# An antibody Fv against a Bacillota sulfurylase subunit

The target is a Bacillota protein, possibly a single domain, annotated as a predicted sulfurylase small subunit of molybdopterin cytosine dinucleotide biosynthesis. The site is a helical face bearing both charged and nonpolar side chains, bordered by loops and strands.

Target sequence: MDRLILQRVCELQAKGEPFALITILSTKGSTPRKAGAVMLMERIGRTVGTIGGGCGEAEVKQRALLAMDEQTSCIHRVNMVNDVAAEEGMVCGGSMEVFIQVFAGFPCQ

Starting heavy and light chains: VH: EVQLVESGGGLVKPGGSLKLSCAASGFTFSDYAMSWVRQSPEKRLEWVATITRRGLKAYYPDSVKGRFTISRDNAKNTLYLQMSSLRSDDTAIYYCTRINIDEISLDYWGQGTILTVSS VL: DIVVTQSPKFMSTSAGDRVSITCKARQDIDRFLNWYQQKPGQSPKLLIYRAYNRFTGVPDRFTGSGSGTDFTLTISSVQSEDVADYFCQQFYGRPLTFGAGTKLELK

All structures here are computed, and every binding outcome is a prediction drawn from them, not a measurement. Numbering is sequential along each chain and follows no antibody scheme. The starting Fv, which has no reliably modelled placement on the target, is the first running best.

## The CDR loops and the helical face

Step 1 is heavy-chain D102N + light-chain Y52I. Predicted binding to the target under this pair is impaired. The replacements remove a negative charge from CDR-H3 and an aromatic ring from CDR-L2. Neither design docks convincingly, so contacts cannot explain the difference, and the starting Fv stays.

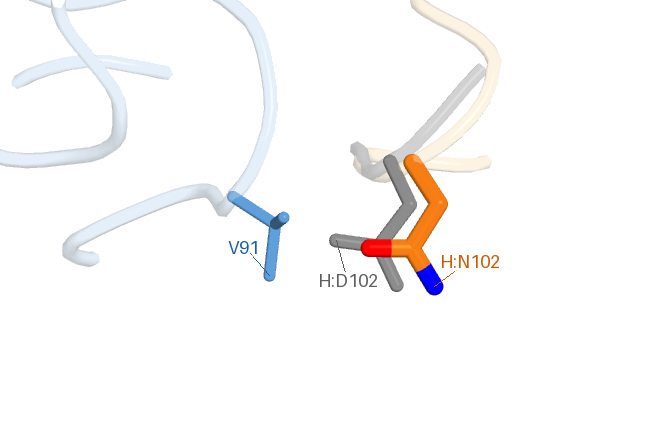
Heavy-chain D102N near target V91, with the old binder laid onto the new pose; in the close-ups the old side chain is gray, the new one orange and the target's residues blue. Throughout, dashed lines are the polar contacts of just the one model drawn; the text follows the consensus of the predictions, so the two can differ.

Step 2 is heavy-chain A33S + light-chain G93K. Modelled binding, given these replacements, rises, and a credible complex appears. Heavy-chain S33 in CDR-H1 hydrogen-bonds to target E70 through a hydroxyl that alanine lacks. Light-chain K93 in CDR-L3 makes no consistent contact, though replacing glycine could restrict the loop's shape. The gain belongs to the pair, and both enter the running best.

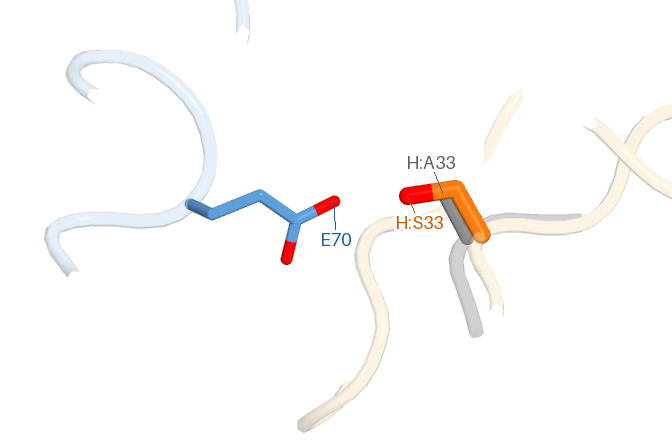
Heavy-chain A33S with target E70.

Step 3 is heavy-chain I104F. What it does is boost predicted binding by a wide margin. In CDR-H3, isoleucine lies against target Q62 and L66, while phenylalanine also reaches E59 and R63. The broader ring probably covers more of the nonpolar surface formed by the leucine and the stems of its polar neighbours. Light-chain Y92 also settles against target Q62, although light-chain R50 loses some close contact with E59 and light-chain F91 loses its backbone hydrogen bond to Q62. F104 is carried forward.

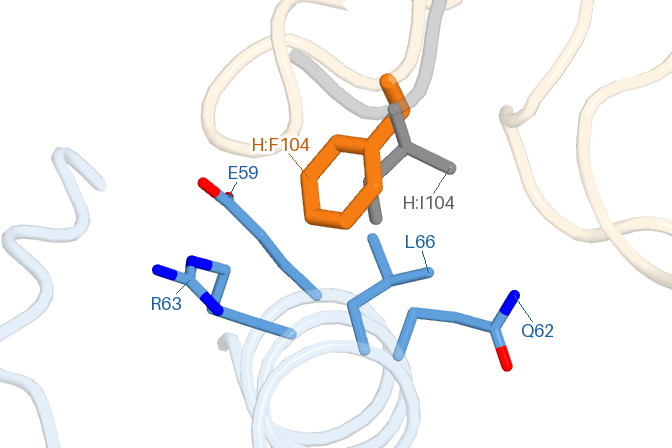
Heavy-chain I104F with target E59, Q62, R63 and L66.

## Charges and rings along the helix

Step 4 is heavy-chain L56R + D102Q. Here the pair lowers predicted binding sharply. In the running best, L56 in CDR-H2 only grazes target E70 and Q71, while D102 forms a salt bridge with target R63 and rests against H76. Glutamine cannot supply that charge, and arginine adds length and charge at the rim. Either could explain why the variant has no dependable placement, and it is set aside.

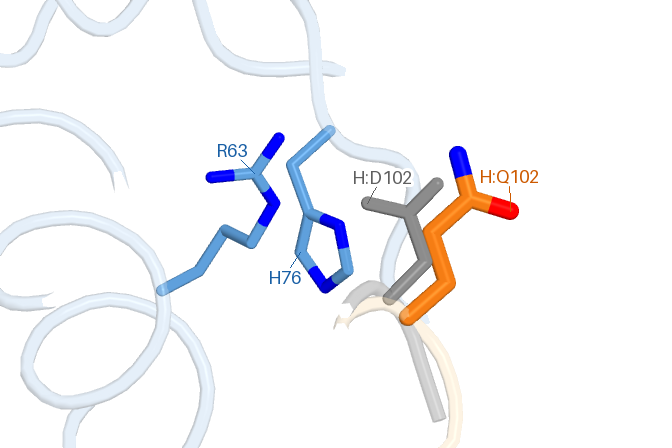
Heavy-chain D102Q with target R63 and H76, the variant laid onto the earlier design's pose.

Step 5 is heavy-chain S33K + light-chain R50P. Predicted binding under these replacements is badly impaired, and the complex becomes uncertain. Heavy-chain S33 had hydrogen-bonded to target E70, and light-chain R50 in CDR-L2 had a salt bridge with E59. Lysine complements a glutamate in charge but may be too long for serine's place. Proline removes a charge and constrains the backbone. Neither is kept.

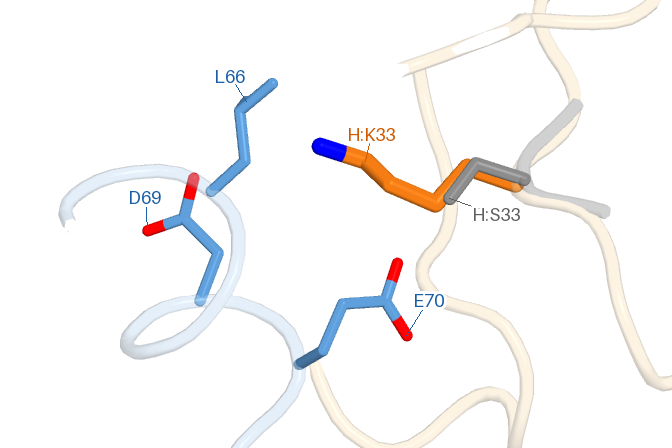
Heavy-chain S33K with target L66, D69 and E70, the variant laid onto the earlier design's pose.

Step 6 is heavy-chain L56N + light-chain F32H. Computed binding, given this pair, drops steeply. Light-chain F32 in CDR-L1 had covered target A58, E59 and Q62, a patch that histidine's smaller, more polar ring may suit less well. Heavy-chain position 56 turns polar at the same time, and with no trustworthy complex to inspect, the effects cannot be separated.

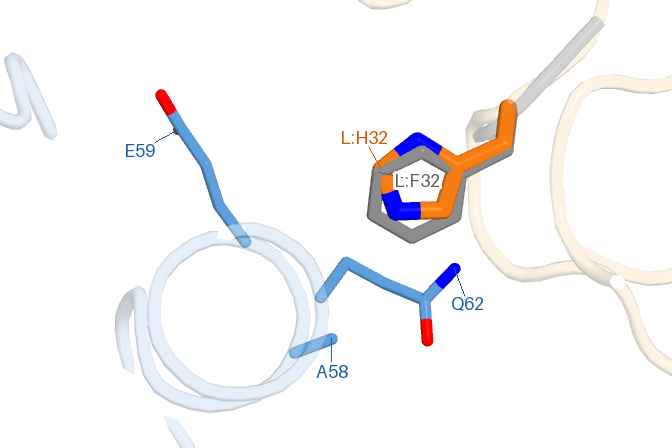
Light-chain F32H with target A58, E59 and Q62, the variant laid onto the earlier design's pose.

Step 7 is heavy-chain L56Y + light-chain F32Y. What these do is greatly reduce predicted binding, again leaving the placement unresolved. Light-chain Y32 keeps the ring but adds a hydroxyl that needs room and a partner, while heavy-chain Y56 is bulkier than leucine. Even a conservative replacement cannot be judged alone when another accompanies it. The design from step 3 remains the running best.

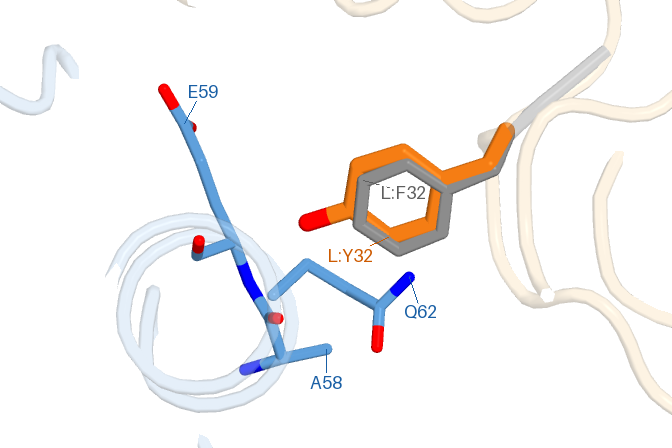
Light-chain F32Y with target A58, E59 and Q62, the variant laid onto the earlier design's pose.

## The light-chain edges

Step 8 is light-chain R94N. Here a single replacement lowers predicted binding heavily, and the Fv no longer docks reliably. R94 in CDR-L3 forms a salt bridge with target D69 while sitting near the like charge of target R43. Asparagine would relieve that repulsion but give up the bridge and its reach. The attraction to D69 seems to matter more, and arginine stays.

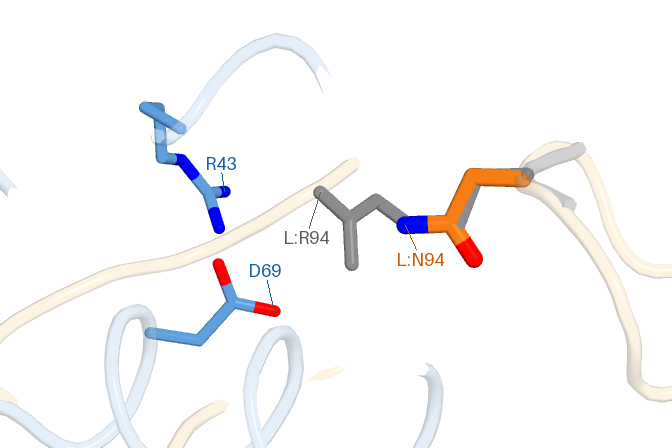
Light-chain R94N with target R43 and D69, the variant laid onto the earlier design's pose.

Step 9 is light-chain D30G + R31N. Modelled binding under this pair is strongly impaired. In CDR-L1, D30 had rested on target A58 and R31 had formed a salt bridge with target D83. Neither new residue holds a lasting contact, and light-chain Y92 loses a backbone hydrogen bond to target Q62. The shorter side chains apparently let this edge loosen, and both are discarded.

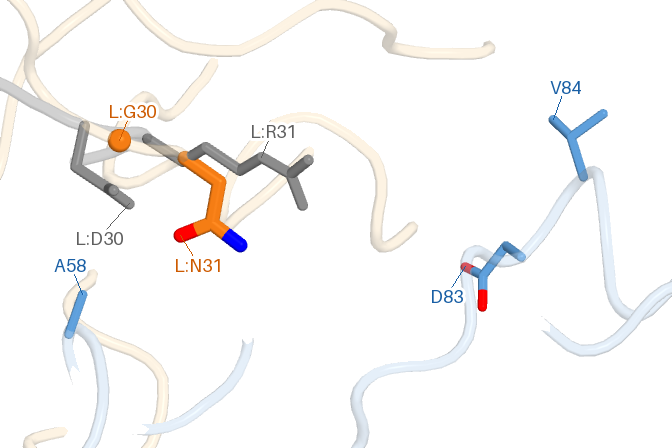
Light-chain D30G + R31N with target A58, D83 and V84.

## Around target D69, E70 and Q71

Step 10 is heavy-chain S33H + F104N. Predicted binding, given these replacements, drops a long way, with no convincing complex. Histidine is bulkier than the serine that bonded to target E70. Asparagine is small and polar where phenylalanine spanned target E59, Q62, R63 and L66. Losing that ring is a plausible cause in view of step 3, but histidine may contribute. Neither is kept.

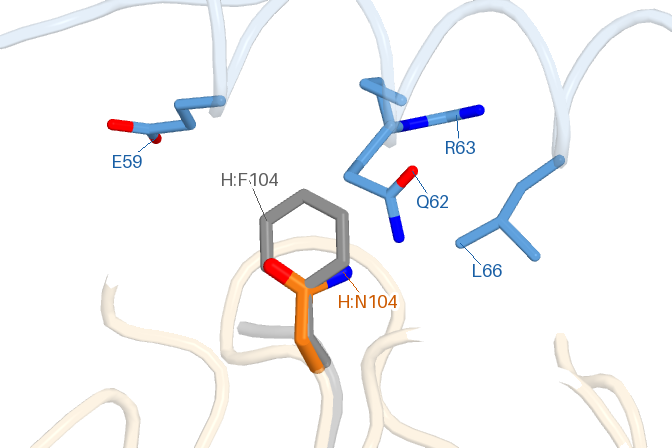
Heavy-chain F104N with target E59, Q62, R63 and L66, the variant laid onto the earlier design's pose.

Step 11 is heavy-chain R54Y. What it does is reduce predicted binding severely and leave the docking in doubt. R54 in CDR-H2 hydrogen-bonds to the backbone of target E70 and Q71, and also to T72, where the helix gives way to a loop. Arginine's flexible arm and several donors suit exposed backbone carbonyls, and tyrosine probably cannot reproduce that network. R54 stays.

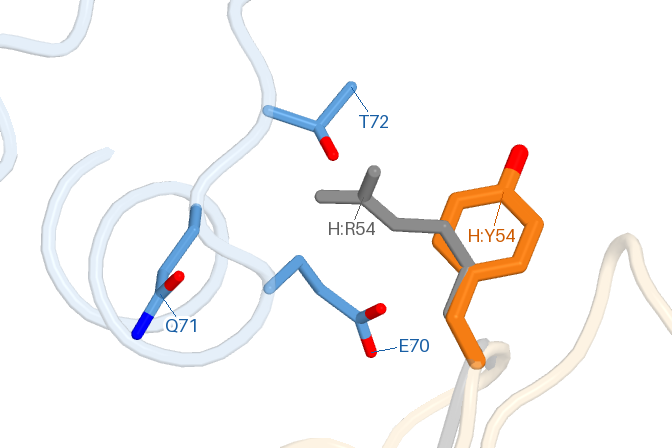
Heavy-chain R54Y with target E70, Q71 and T72, the variant laid onto the earlier design's pose.

Step 12 is heavy-chain T52I + L56R. Here the pair lowers computed binding greatly, and the Fv shifts on the target. T52 had touched target D69 and E70, but isoleucine retains only E70, and R56 merely brushes Q71. Heavy-chain R53 loses its backbone hydrogen bond and close contact with E70, and R54 loses its bond to that residue's backbone. The replacements seem to unseat their CDR-H2 neighbours and are not kept.

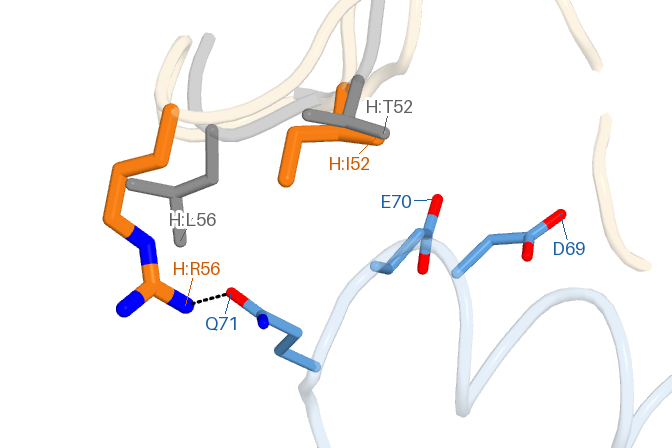
Heavy-chain T52I + L56R with target D69, E70 and Q71.

Step 13 is heavy-chain R54L + light-chain R50Q. Predicted binding under this pair is much impaired. Leucine has no side-chain donors and makes no stable contact in place of arginine's hydrogen bonds, consistent with step 11. Glutamine only skims target E59, where there had been a salt bridge. The Fv moves, with light-chain F32 leaving target A58 and Y92 slipping off Q62. Both arginines are retained.

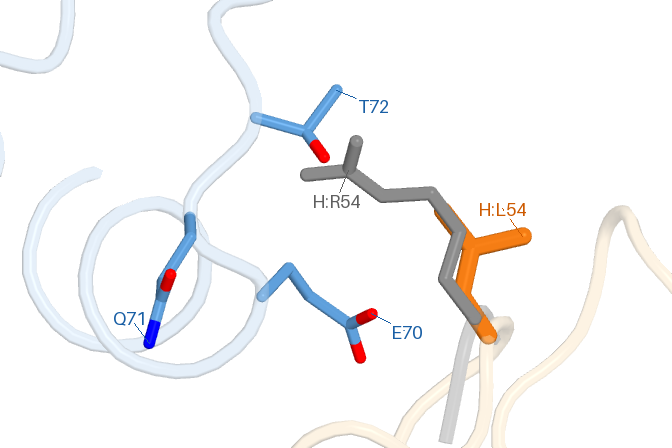
Heavy-chain R54L with target E70, Q71 and T72.

Step 14 is light-chain F32L + R94E. Modelled binding, given these replacements, drops markedly, and no reliable placement emerges. Leucine offers less flat surface to target A58, E59 and Q62. Glutamate might attract target R43 but would repel D69, the former salt-bridge partner. This agrees with step 8, though the lost ring may share the blame. The running best is unchanged.

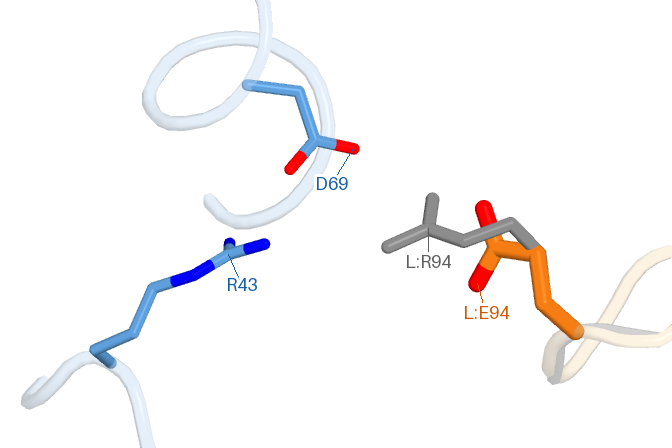
Light-chain R94E with target R43 and D69, the variant laid onto the earlier design's pose.

Step 15 is heavy-chain L56T. What it does is cut predicted binding drastically, leaving the complex unresolved. Leucine's faint contact with target E70 and Q71 does not explain so large an effect, and it may instead help shape CDR-H2. Leucine stays, and this result suggests that position 56 could have contributed to the losses in steps 4, 6, 7 and 12.

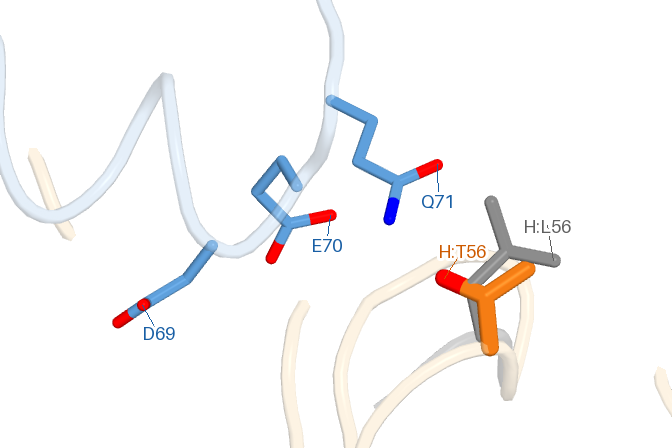
Heavy-chain L56T with target D69, E70 and Q71, the variant laid onto the earlier design's pose.

## Beside target R43 and R63

Step 16 is heavy-chain K57R + light-chain P95Y. Here the pair raises predicted binding. Heavy-chain K57 had rested on target Q71, whereas arginine lies against R43 and D69, where the acid may offset the repulsion from R43. Light-chain Y95 has no persistent target contact, like the proline before it, so any effect is probably indirect.

Heavy-chain Y59 gains a hydrogen bond to target R43. Light-chain R50 regains close contact with E59 and F91 its backbone bond to Q62, while Y92 lets go of Q62. Neither replacement can be credited alone, and both join the running best.

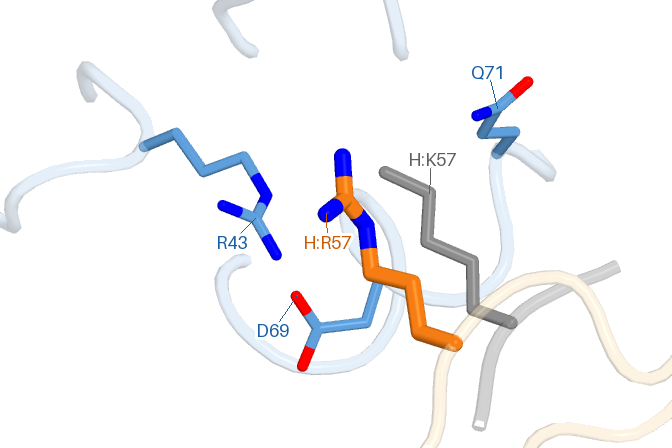
Heavy-chain K57R with target R43, D69 and Q71.

Step 17 is heavy-chain S33H + D102N. Predicted binding under this pair is impaired. Histidine touches target E70 without serine's hydrogen bond. Asparagine rests against target H76 but trades the salt bridge with R63 for a hydrogen bond. Although heavy-chain L56 gains contact with E70, T52 leaves D69 and E70, and R53 loses its backbone bond to E70. Crowding and lost charge pairing may both contribute, and neither replacement is kept.

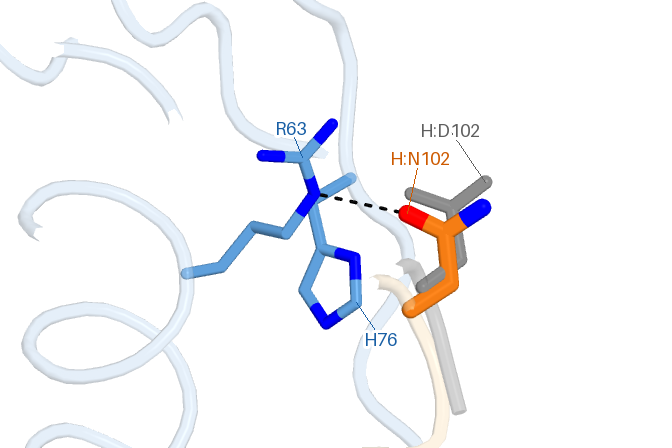
Heavy-chain D102N with target R63 and H76.

## The whole interface

The overall best is the design from step 16, carrying heavy-chain A33S + K57R + I104F and light-chain G93K + P95Y. Its complex is confidently modelled, and its predicted binding is far better than that of the starting Fv.

Final heavy and light chains: VH: EVQLVESGGGLVKPGGSLKLSCAASGFTFSDYSMSWVRQSPEKRLEWVATITRRGLRAYYPDSVKGRFTISRDNAKNTLYLQMSSLRSDDTAIYYCTRINIDEFSLDYWGQGTILTVSS VL: DIVVTQSPKFMSTSAGDRVSITCKARQDIDRFLNWYQQKPGQSPKLLIYRAYNRFTGVPDRFTGSGSGTDFTLTISSVQSEDVADYFCQQFYKRYLTFGAGTKLELK

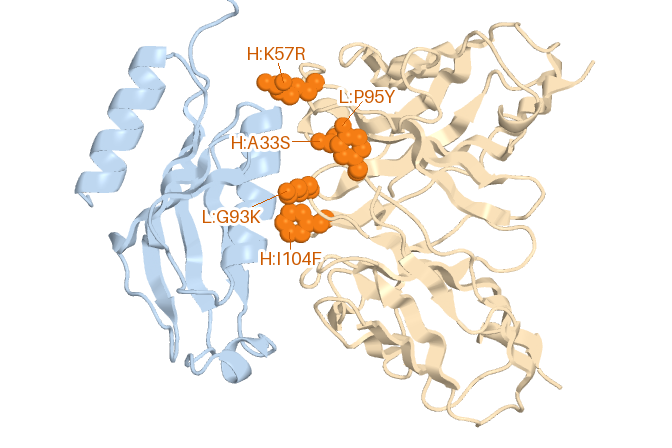
The whole final complex, with the target pale blue, the binder pale orange and the side chains that differ from the start as orange spheres.

The predictions favor aromatic cover over the target helix. Phenylalanine at heavy-chain 104, spanning target E59, Q62, R63 and L66, is the best-supported gain. Light-chain F32 covers the adjoining patch at A58, though it was only replaced in pairs.

Around these rings, the models favor complementary charges: light-chain R94 to target D69, light-chain R50 to E59, heavy-chain R53 to E70 and heavy-chain D102 to R63. They also favor a small hydroxyl at heavy-chain 33 for target E70, and arginine at heavy-chain 54 for the backbone of E70 and Q71. At the edges, heavy-chain R57 and Y59 meet target R43 and D69, and light-chain R31 meets N82 and D83.

Single replacements argue most directly against giving up heavy-chain R54, heavy-chain L56 or light-chain R94. Paired ones also caution against enlarging heavy-chain S33 or neutralizing the salt bridges. A nearby like charge or a faint contact is not, in these predictions, reason enough to replace a residue.